Client: A phenylalanine sits among leucines and valines in a hydrophobic patch on my target, the bacterial UPF0235 protein GSUB_11735. How does my 64-residue minibinder meet it?

The target sequence is: MNSALTETQEGVIVAVYVQPRASRDEVVGMHGDALRVRLTAPPVEGAANRRCREFLAKLFGVPKSDVALVSGDKSRHKRLLIRGVDAAAAFERLK

The starting binder is: MSEEALLRFMEFLVRHGVERGLSKEEQIATFREVFSPETAEQLIEAVRRKYDRDLREYRARRAR

A model of the two together, with the target as the first chain:
């Protein structure tokens, strides 16, 4: 059971654990139930949130406007809503 | 293990990419860009085998 993804009516919520100040944006595995992500963002308030939205938009192939920070504004543990994803069809294989 | 959970996440991305019309090659390029190089190559090989199988099953279900 992978709880990093939560199905919603609008799409999916992705739980991430952000490691800033990386040399490149990359998925490096799991941190507990969250997706461990390294981001190139500097340690400046708001920068990691913007970079995280951009990275997840690229990862899921949706516009940045379809990626919204749901929680974790000032935390490394963040949850983001990804709109435009057919969660029902995609989740069928994860079971 | 965390590697298995990451593979399941990649399988989710593959199905999502198929629904969007992405080719296998386009999805592989994305994986190389967003995962560490060593992790990407291991997972791409496993996903390529599952991608072809999952795509056939997905299409078969939709055809019914």
């Amino acid at each position: 059971m992978n709880s990093a993804l939560t199905e919603t009516q609008e799409g999916v919520i992705v739980a991430v654990y952000v490691q800033p100040r990386a040399s490149r944006d990359e998925v490096v595995g799991m941190h507990g139930d969250a997706l461990r992500v390294r981001l190139t963002a500097p340690p400046v308030e708001g920068a990691a949130n913007r970079r995280c939205r951009e990275f997840l938009a690229k990862l899921f192939g949706v516009p940045k406007s379809d990626v919204a920070l749901v929680s974790g504004d000032k935390s490394r543990h963040k949850r983001l809503l990804i709109r435009g994803v057919d969660a029902a069809a995609a989740f069928e294989r994860l079971k | 293990m965390s590697e298995e959970a990451l593979l399941r996440f990649m399988e989710f991305l593959v199905r999502h990419g198929v629904e969007r019309g992405l080719s296998k090659e386009e999805q592989i390029a994305t994986f190389r860009e967003v995962f560490s190089p060593e992790t990407a190559e291991q997972l791409i090989e496993a996903v390529r085998r599952k991608y072809d199988r999952d795509l056939r099953e997905y299409r078969a279900r939709r055809a019914r």

Consultant: All structures and outcomes here are computed rather than measured, with each substitution judged by how a prediction rates the interface. That residue is target Phe60, and binder Phe9, Phe12, Leu13 and His16 gather around it from the first helix. The end of the binder's second helix lies against target Val27, Phe55 and Leu59.

Client: What does binder Val34 to Leu do, at the end of that second helix?

Consultant: It is predicted to improve binding. Leucine keeps valine's backbone hydrogen bond with target Val27 and its packing on Phe55 and Leu59, and also reaches target Lys58. Binder Phe35 gains contact with target Leu59, while binder Glu33 stops packing on Lys58. The longer side chain probably covers this surface better. This variant becomes the parent sequence, the basis for substitutions and comparisons until something outranks it.

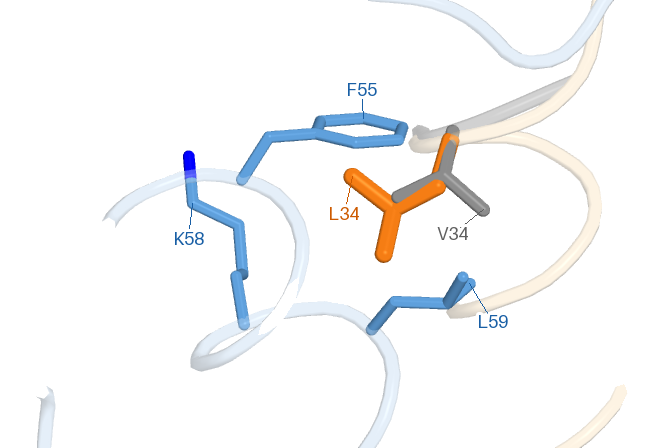
Binder Val34 to Leu, with the old side chain gray, the new one orange, and target Phe55, Lys58 and Leu59 blue. Dashes in these pictures mark polar contacts in a single prediction; some don't hold up in repeat predictions, and the text doesn't count them.

Client: And binder Phe35 to Tyr, in the adjoining loop?

Consultant: Computed binding goes down sharply. Phenylalanine rests on target Val27 and Leu59, whereas the tyrosine variant cannot be placed reliably. The added hydroxyl may be costly to bury against nonpolar side chains.

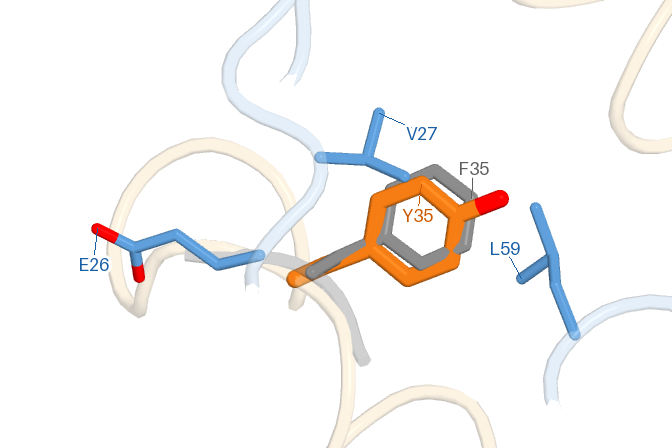
Binder Phe35 to Tyr, with target Glu26, Val27 and Leu59.

Client: What about binder Leu34 to Phe?

Consultant: The predicted effect is neutral, so leucine stays. The ring touches the same target residues, Phe55, Lys58 and Leu59, and the backbone bond to Val27 persists. Binder Arg15 picks up target Leu94 as binder Phe35 loses Leu59. There seems to be room for extra bulk, but no reward.

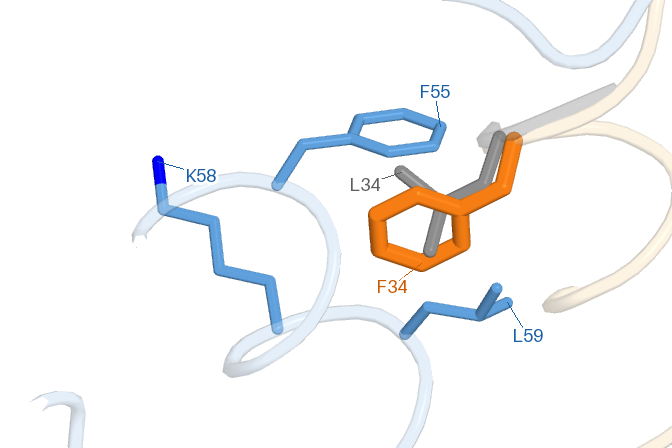
Binder Leu34 to Phe, with target Phe55, Lys58 and Leu59.

Client: How does binder Arg8 to Val fare, in the first helix?

Consultant: Computed binding is about level, and the substitution is not kept. Arginine only grazes target Met1, and valine only grazes target Ser3, so little interface is at stake.

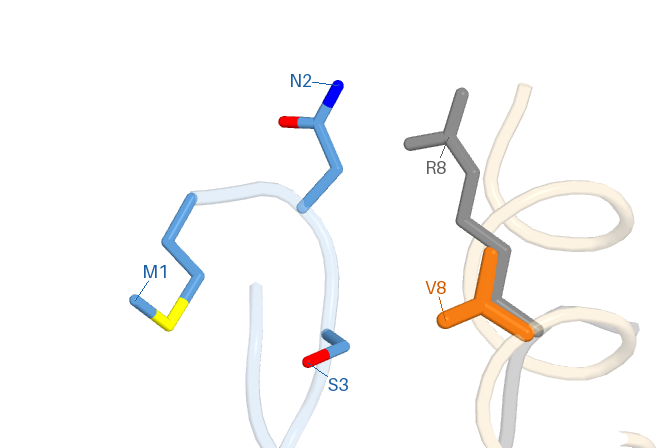
Binder Arg8 to Val, with target Met1, Asn2 and Ser3.

Client: Suppose binder Phe9 to Glu comes with Glu33 to Tyr?

Consultant: The predicted effect is strongly negative. In the parent sequence, Phe9 nestles among target Leu5, Leu35, Leu59 and Phe60, and the Glu33 backbone hydrogen-bonds to target Arg24. The variant has no dependable pose. A carboxylate in that oily cluster is a plausible cause, although the two substitutions cannot be separated.

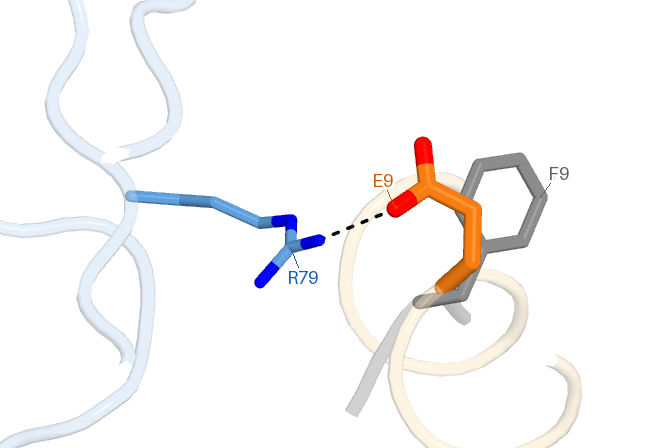
Binder Phe9 to Glu, with the old binder overlaid on the new pose and target Arg79 drawn.

Client: What of binder Phe9 to Tyr alone?

Consultant: It is predicted to impair binding severely. The ring's packing on target Phe60 and the surrounding leucines gives way to an uncertain placement. As only a hydroxyl is added, the pocket appears to lack either space or a hydrogen-bonding partner for it.

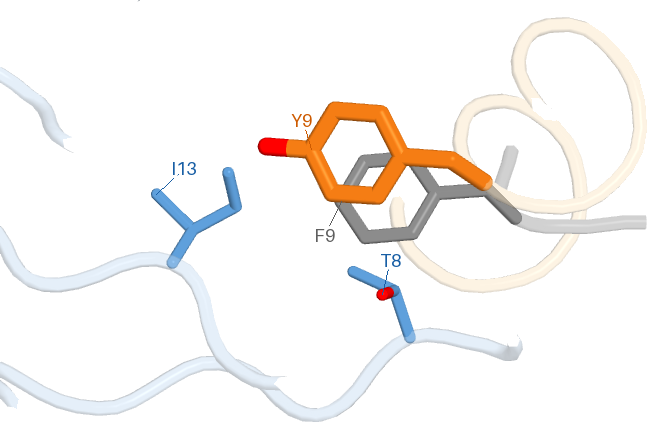
Binder Phe9 to Tyr, with the old binder overlaid on the new pose and target Thr8 and Ile13 drawn.

Client: And binder Leu13 to Asn, one helical turn along?

Consultant: Computed binding goes far down. Leucine lies on target Leu59 and Phe60, and with asparagine the binder has no settled position. An amide is similar in size but needs hydrogen bonds, which those side chains cannot supply, and that may explain the loss.

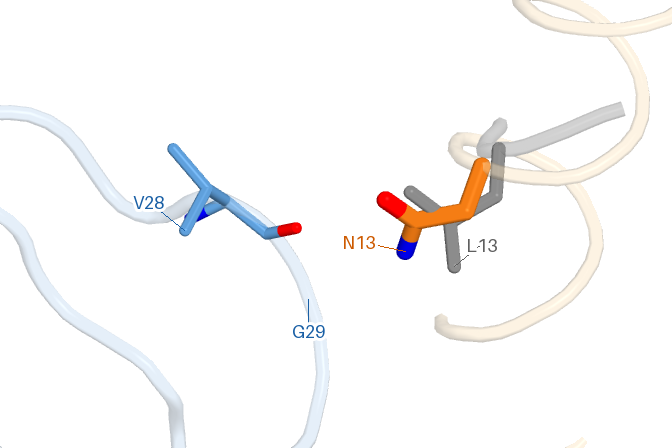
Binder Leu13 to Asn, with the old binder overlaid on the new pose and target Val28 and Gly29 drawn.

Client: What happens with binder Phe9 to Ile plus Leu34 to Ser?

Consultant: The predicted effect is negative. Phe9 and Leu34 both touch target Leu59 and its neighbors in the parent sequence, but the variant's contacts are too uncertain to read. Both replacements are smaller, so lost packing at either position could be responsible.

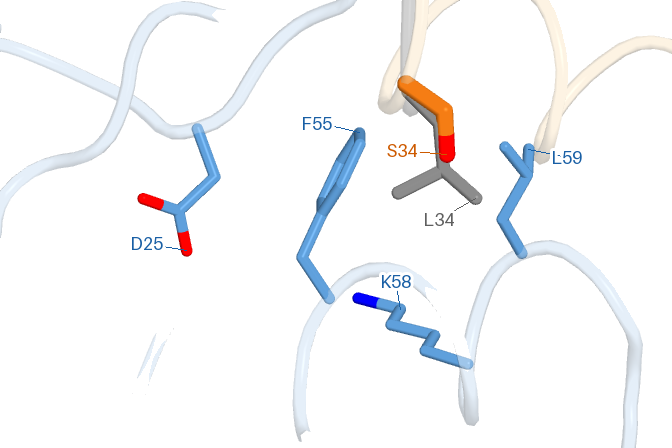
Binder Leu34 to Ser, with target Asp25, Phe55, Lys58 and Leu59.

Client: How about binder Ala60 to Arg, in the third helix?

Consultant: Predicted binding hardly moves, and alanine stays. Neither side chain makes lasting contact with the target, which fits that indifference.

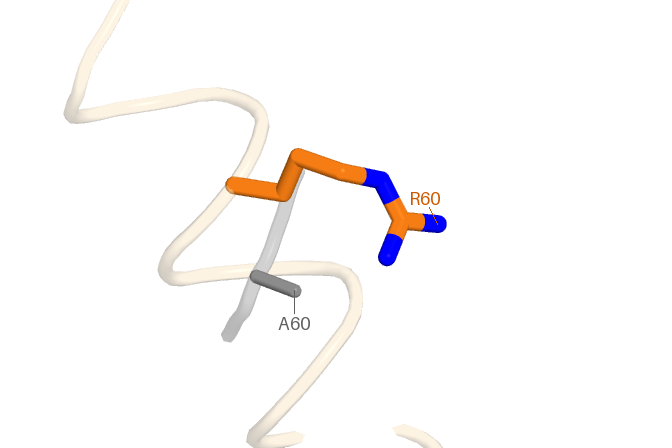
Binder Ala60 to Arg, with no target residue near enough to draw.

Client: What does binder Leu34 to His give?

Consultant: It is predicted to leave binding much the same, so leucine is retained. Histidine preserves the backbone bond to target Val27 and the packing on Phe55, Lys58 and Leu59, though binder Phe35 loses Leu59. Leucine, phenylalanine and histidine all reach Lys58 where valine does not, suggesting that reach matters more here than strict hydrophobicity.

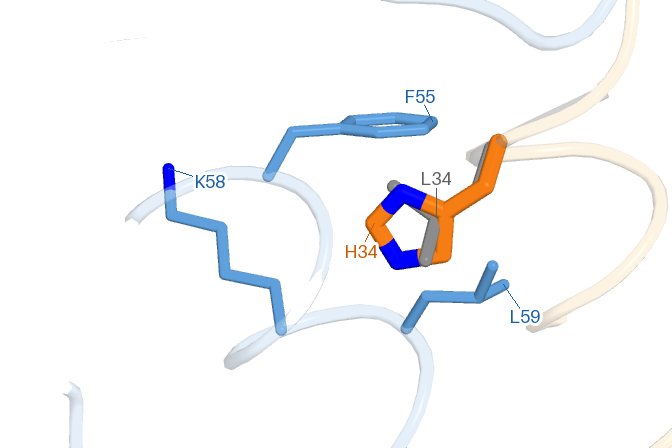
Binder Leu34 to His, with target Phe55, Lys58 and Leu59.

Client: And binder Phe12 to Ile together with Arg20 to Ile?

Consultant: That pair is predicted to impair binding greatly. Phe12 fits among target Leu5, Val12, Phe60, Val85, Ala90 and Phe91, while Arg20, further along the first helix, leans on target Gly61. No trustworthy pose emerges for the variant. Isoleucine may not fill the ring's space, but the loss of arginine could also contribute.

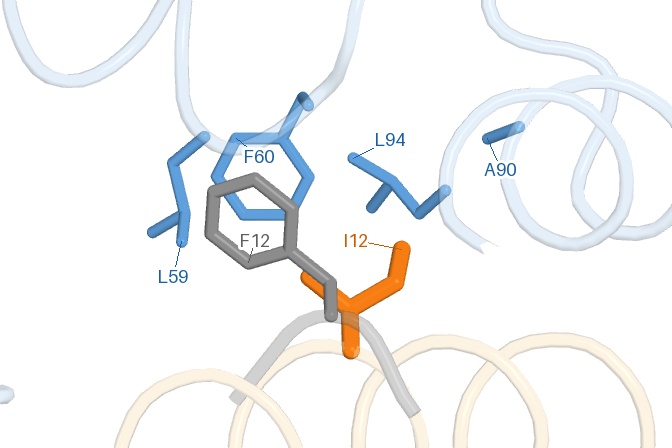
Binder Phe12 to Ile, with the old binder overlaid on the new pose and target Leu59, Phe60, Ala90 and Leu94 drawn.

Client: What about binder Arg8 to Ala with Arg53 to Glu?

Consultant: Computed binding goes up, and both substitutions enter the parent sequence. Alanine gives up arginine's faint touch on target Met1, and position 53, in the third helix, has no stable target contact either way. The contacts do not explain the gain. Reduced positive charge or steadier helices might, but neither substitution can be credited alone.

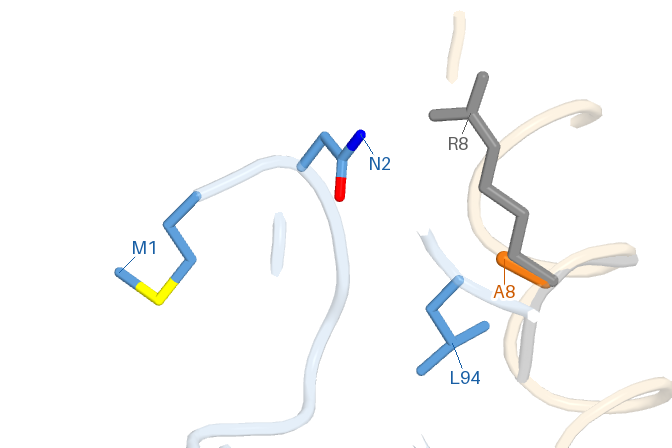
Binder Arg8 to Ala, with target Met1, Asn2 and Leu94.

Client: How do binder Arg15 to Tyr and Pro37 to Glu fare together?

Consultant: Their predicted effect is heavily negative. Arg15, in the first helix, lies against target Ala90 near Arg93, while Pro37, at the start of the third, just brushes target Arg24 and Glu26. With both replaced, the binder's position is unresolved. Either disturbed packing or an altered helix start could be the cause.

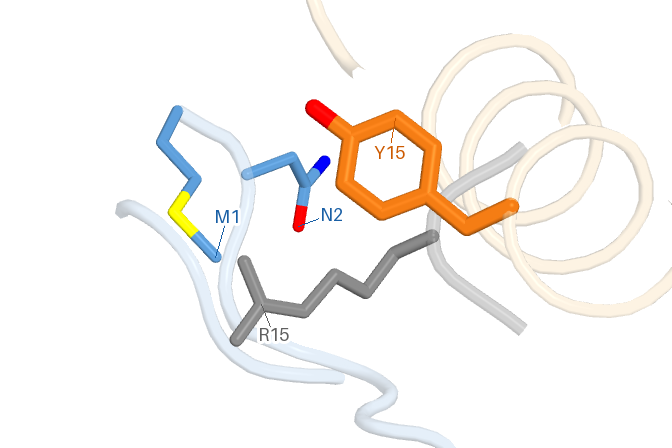
Binder Arg15 to Tyr, with the old binder overlaid on the new pose and target Met1 and Asn2 drawn.

Client: And binder Leu6 to Glu combined with Phe35 to Val?

Consultant: Computed binding goes down steeply. Leu6, early in the first helix, covers target Met30, and Phe35 covers target Val27, but the variant finds no convincing fit. One substitution puts charge at a nonpolar contact and the other shrinks a side chain, so either may do harm.

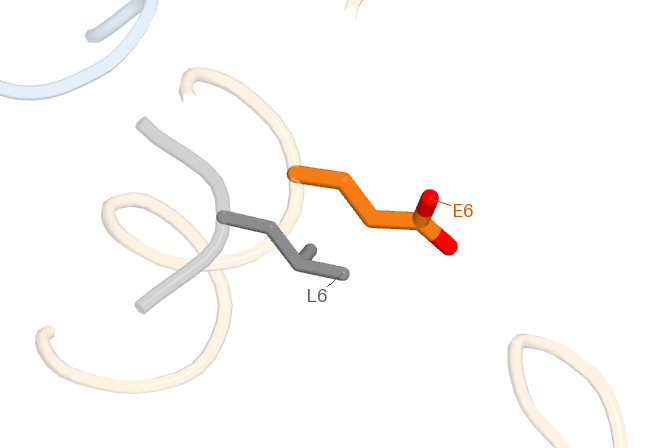
Binder Leu6 to Glu, with the old binder overlaid on the new pose and no target residue near enough to draw.

Client: What does binder Met1 to Ser do?

Consultant: The predicted effect is positive, and serine joins the parent sequence. Neither residue holds a contact with the target from the tip of the chain. Binder Glu19 comes near target Asp86, but like charges should repel, so the contacts leave this gain unexplained.

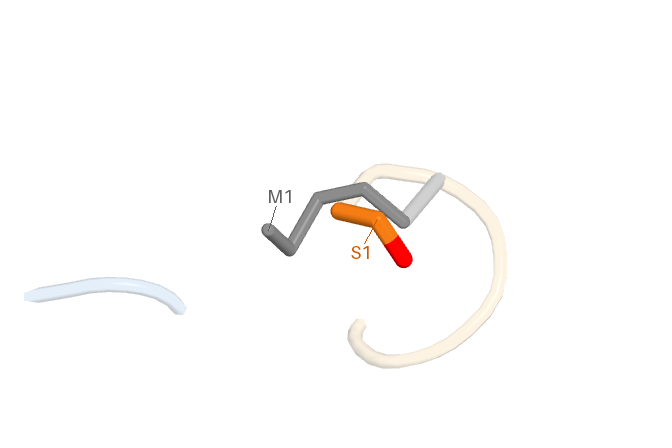
Binder Met1 to Ser, with no target residue near enough to draw.

Client: How about binder His16 to Trp, in the first helix?

Consultant: It is predicted to impair binding by a wide margin. Tryptophan keeps histidine's hydrogen bond to the target Phe60 backbone and its packing on Phe60 and Val85, and adds Gly84. Binder Glu19 even trades its closeness to target Asp86 for a salt bridge with target Arg93. These contacts do not account for the loss, though the larger ring may strain the fit.

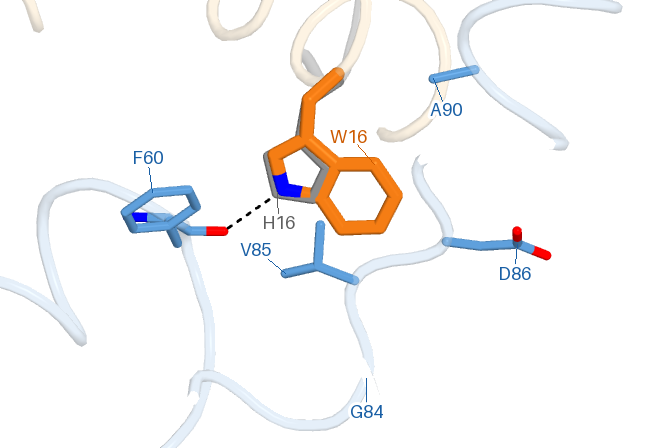
Binder His16 to Trp, with target Phe60, Gly84, Val85, Asp86 and Ala90.

Client: And binder Arg15 to Val by itself?

Consultant: Computed binding goes down a long way. Arginine hydrogen-bonds to the backbone of target Ala89 and lies along Ala90 and Arg93. Valine touches target Ala90 and Leu94 but cannot make that bond. Arginine's reach and hydrogen bonding apparently outweigh any repulsion from Arg93.

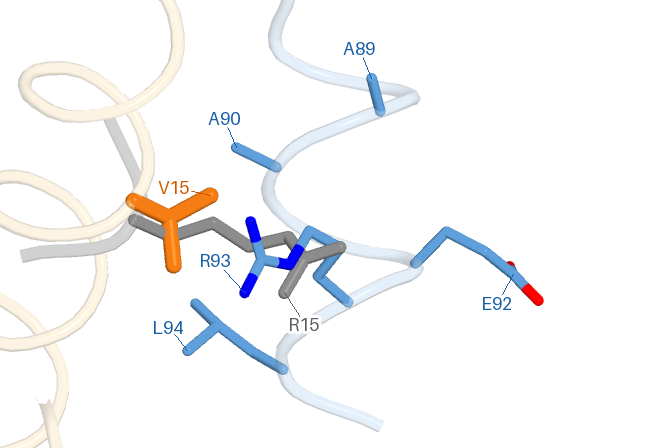
Binder Arg15 to Val, with target Ala89, Ala90, Glu92, Arg93 and Leu94.

Client: What about binder Phe12 to Val with Arg61 to Lys?

Consultant: The predicted effect is large and negative. Valine keeps target Leu5 and picks up Ala87, but loses Val12, Phe60, Val85, Ala90 and Phe91. Binder Arg15 gains packing on target Ala89, and binder Glu19 leaves target Asp86. Position 61, in the third helix, has no persistent target contact with either side chain, so the underfilled pocket is the likelier cause, though it is not isolated.

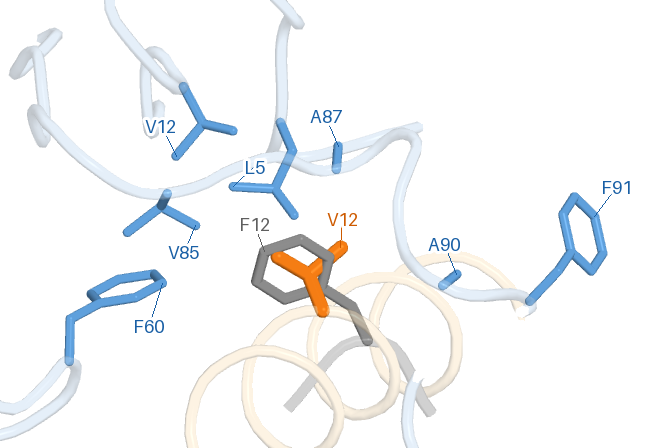
Binder Phe12 to Val, with target Leu5, Val12, Phe60, Val85, Ala87, Ala90 and Phe91.

Client: Which variant ranks highest overall?

Consultant: The one carrying Met1 to Ser, Arg8 to Ala, Val34 to Leu and Arg53 to Glu. Its predicted binding is far better than the starting binder's, and its interface is modelled with confidence.

Its sequence is: SSEEALLAFMEFLVRHGVERGLSKEEQIATFRELFSPETAEQLIEAVRRKYDEDLREYRARRAR

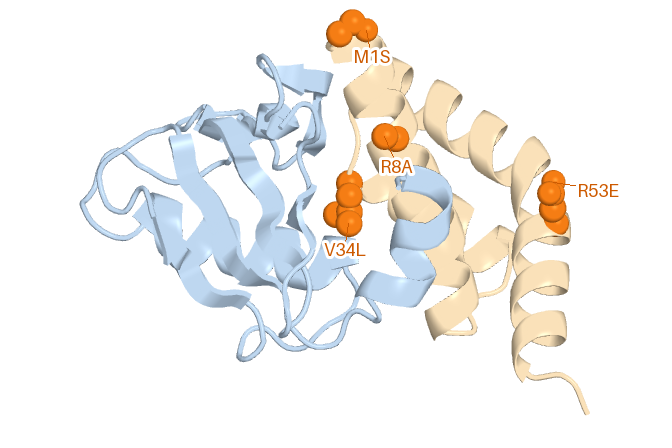
The whole final complex, with the target pale blue, the binder pale orange and the side chains that differ from the start as orange spheres.

Client: So what does this target want from a binder?

Consultant: The predictions favor a nonpolar helix face around target Leu59 and Phe60, made of binder Phe9, Phe12 and Leu13, with binder Phe35 covering target Val27. They disfavor tyrosine at binder positions 9 and 35 and asparagine at 13. Smaller side chains at 12 and charge at 6 also look unfavorable, though that evidence comes from paired substitutions.

Around this core, they favor binder Arg15 and His16, which hydrogen-bond to the target backbone at Ala89 and Phe60, over a short valine at 15 or a bulky tryptophan at 16. Binder position 34 pairs its backbone with target Val27 and does best with a side chain that reaches target Lys58, whether leucine, phenylalanine or histidine. Outside the main interface, the predictions prefer binder Ser1 and the combination of Ala8 and Glu53, for reasons the contacts do not reveal.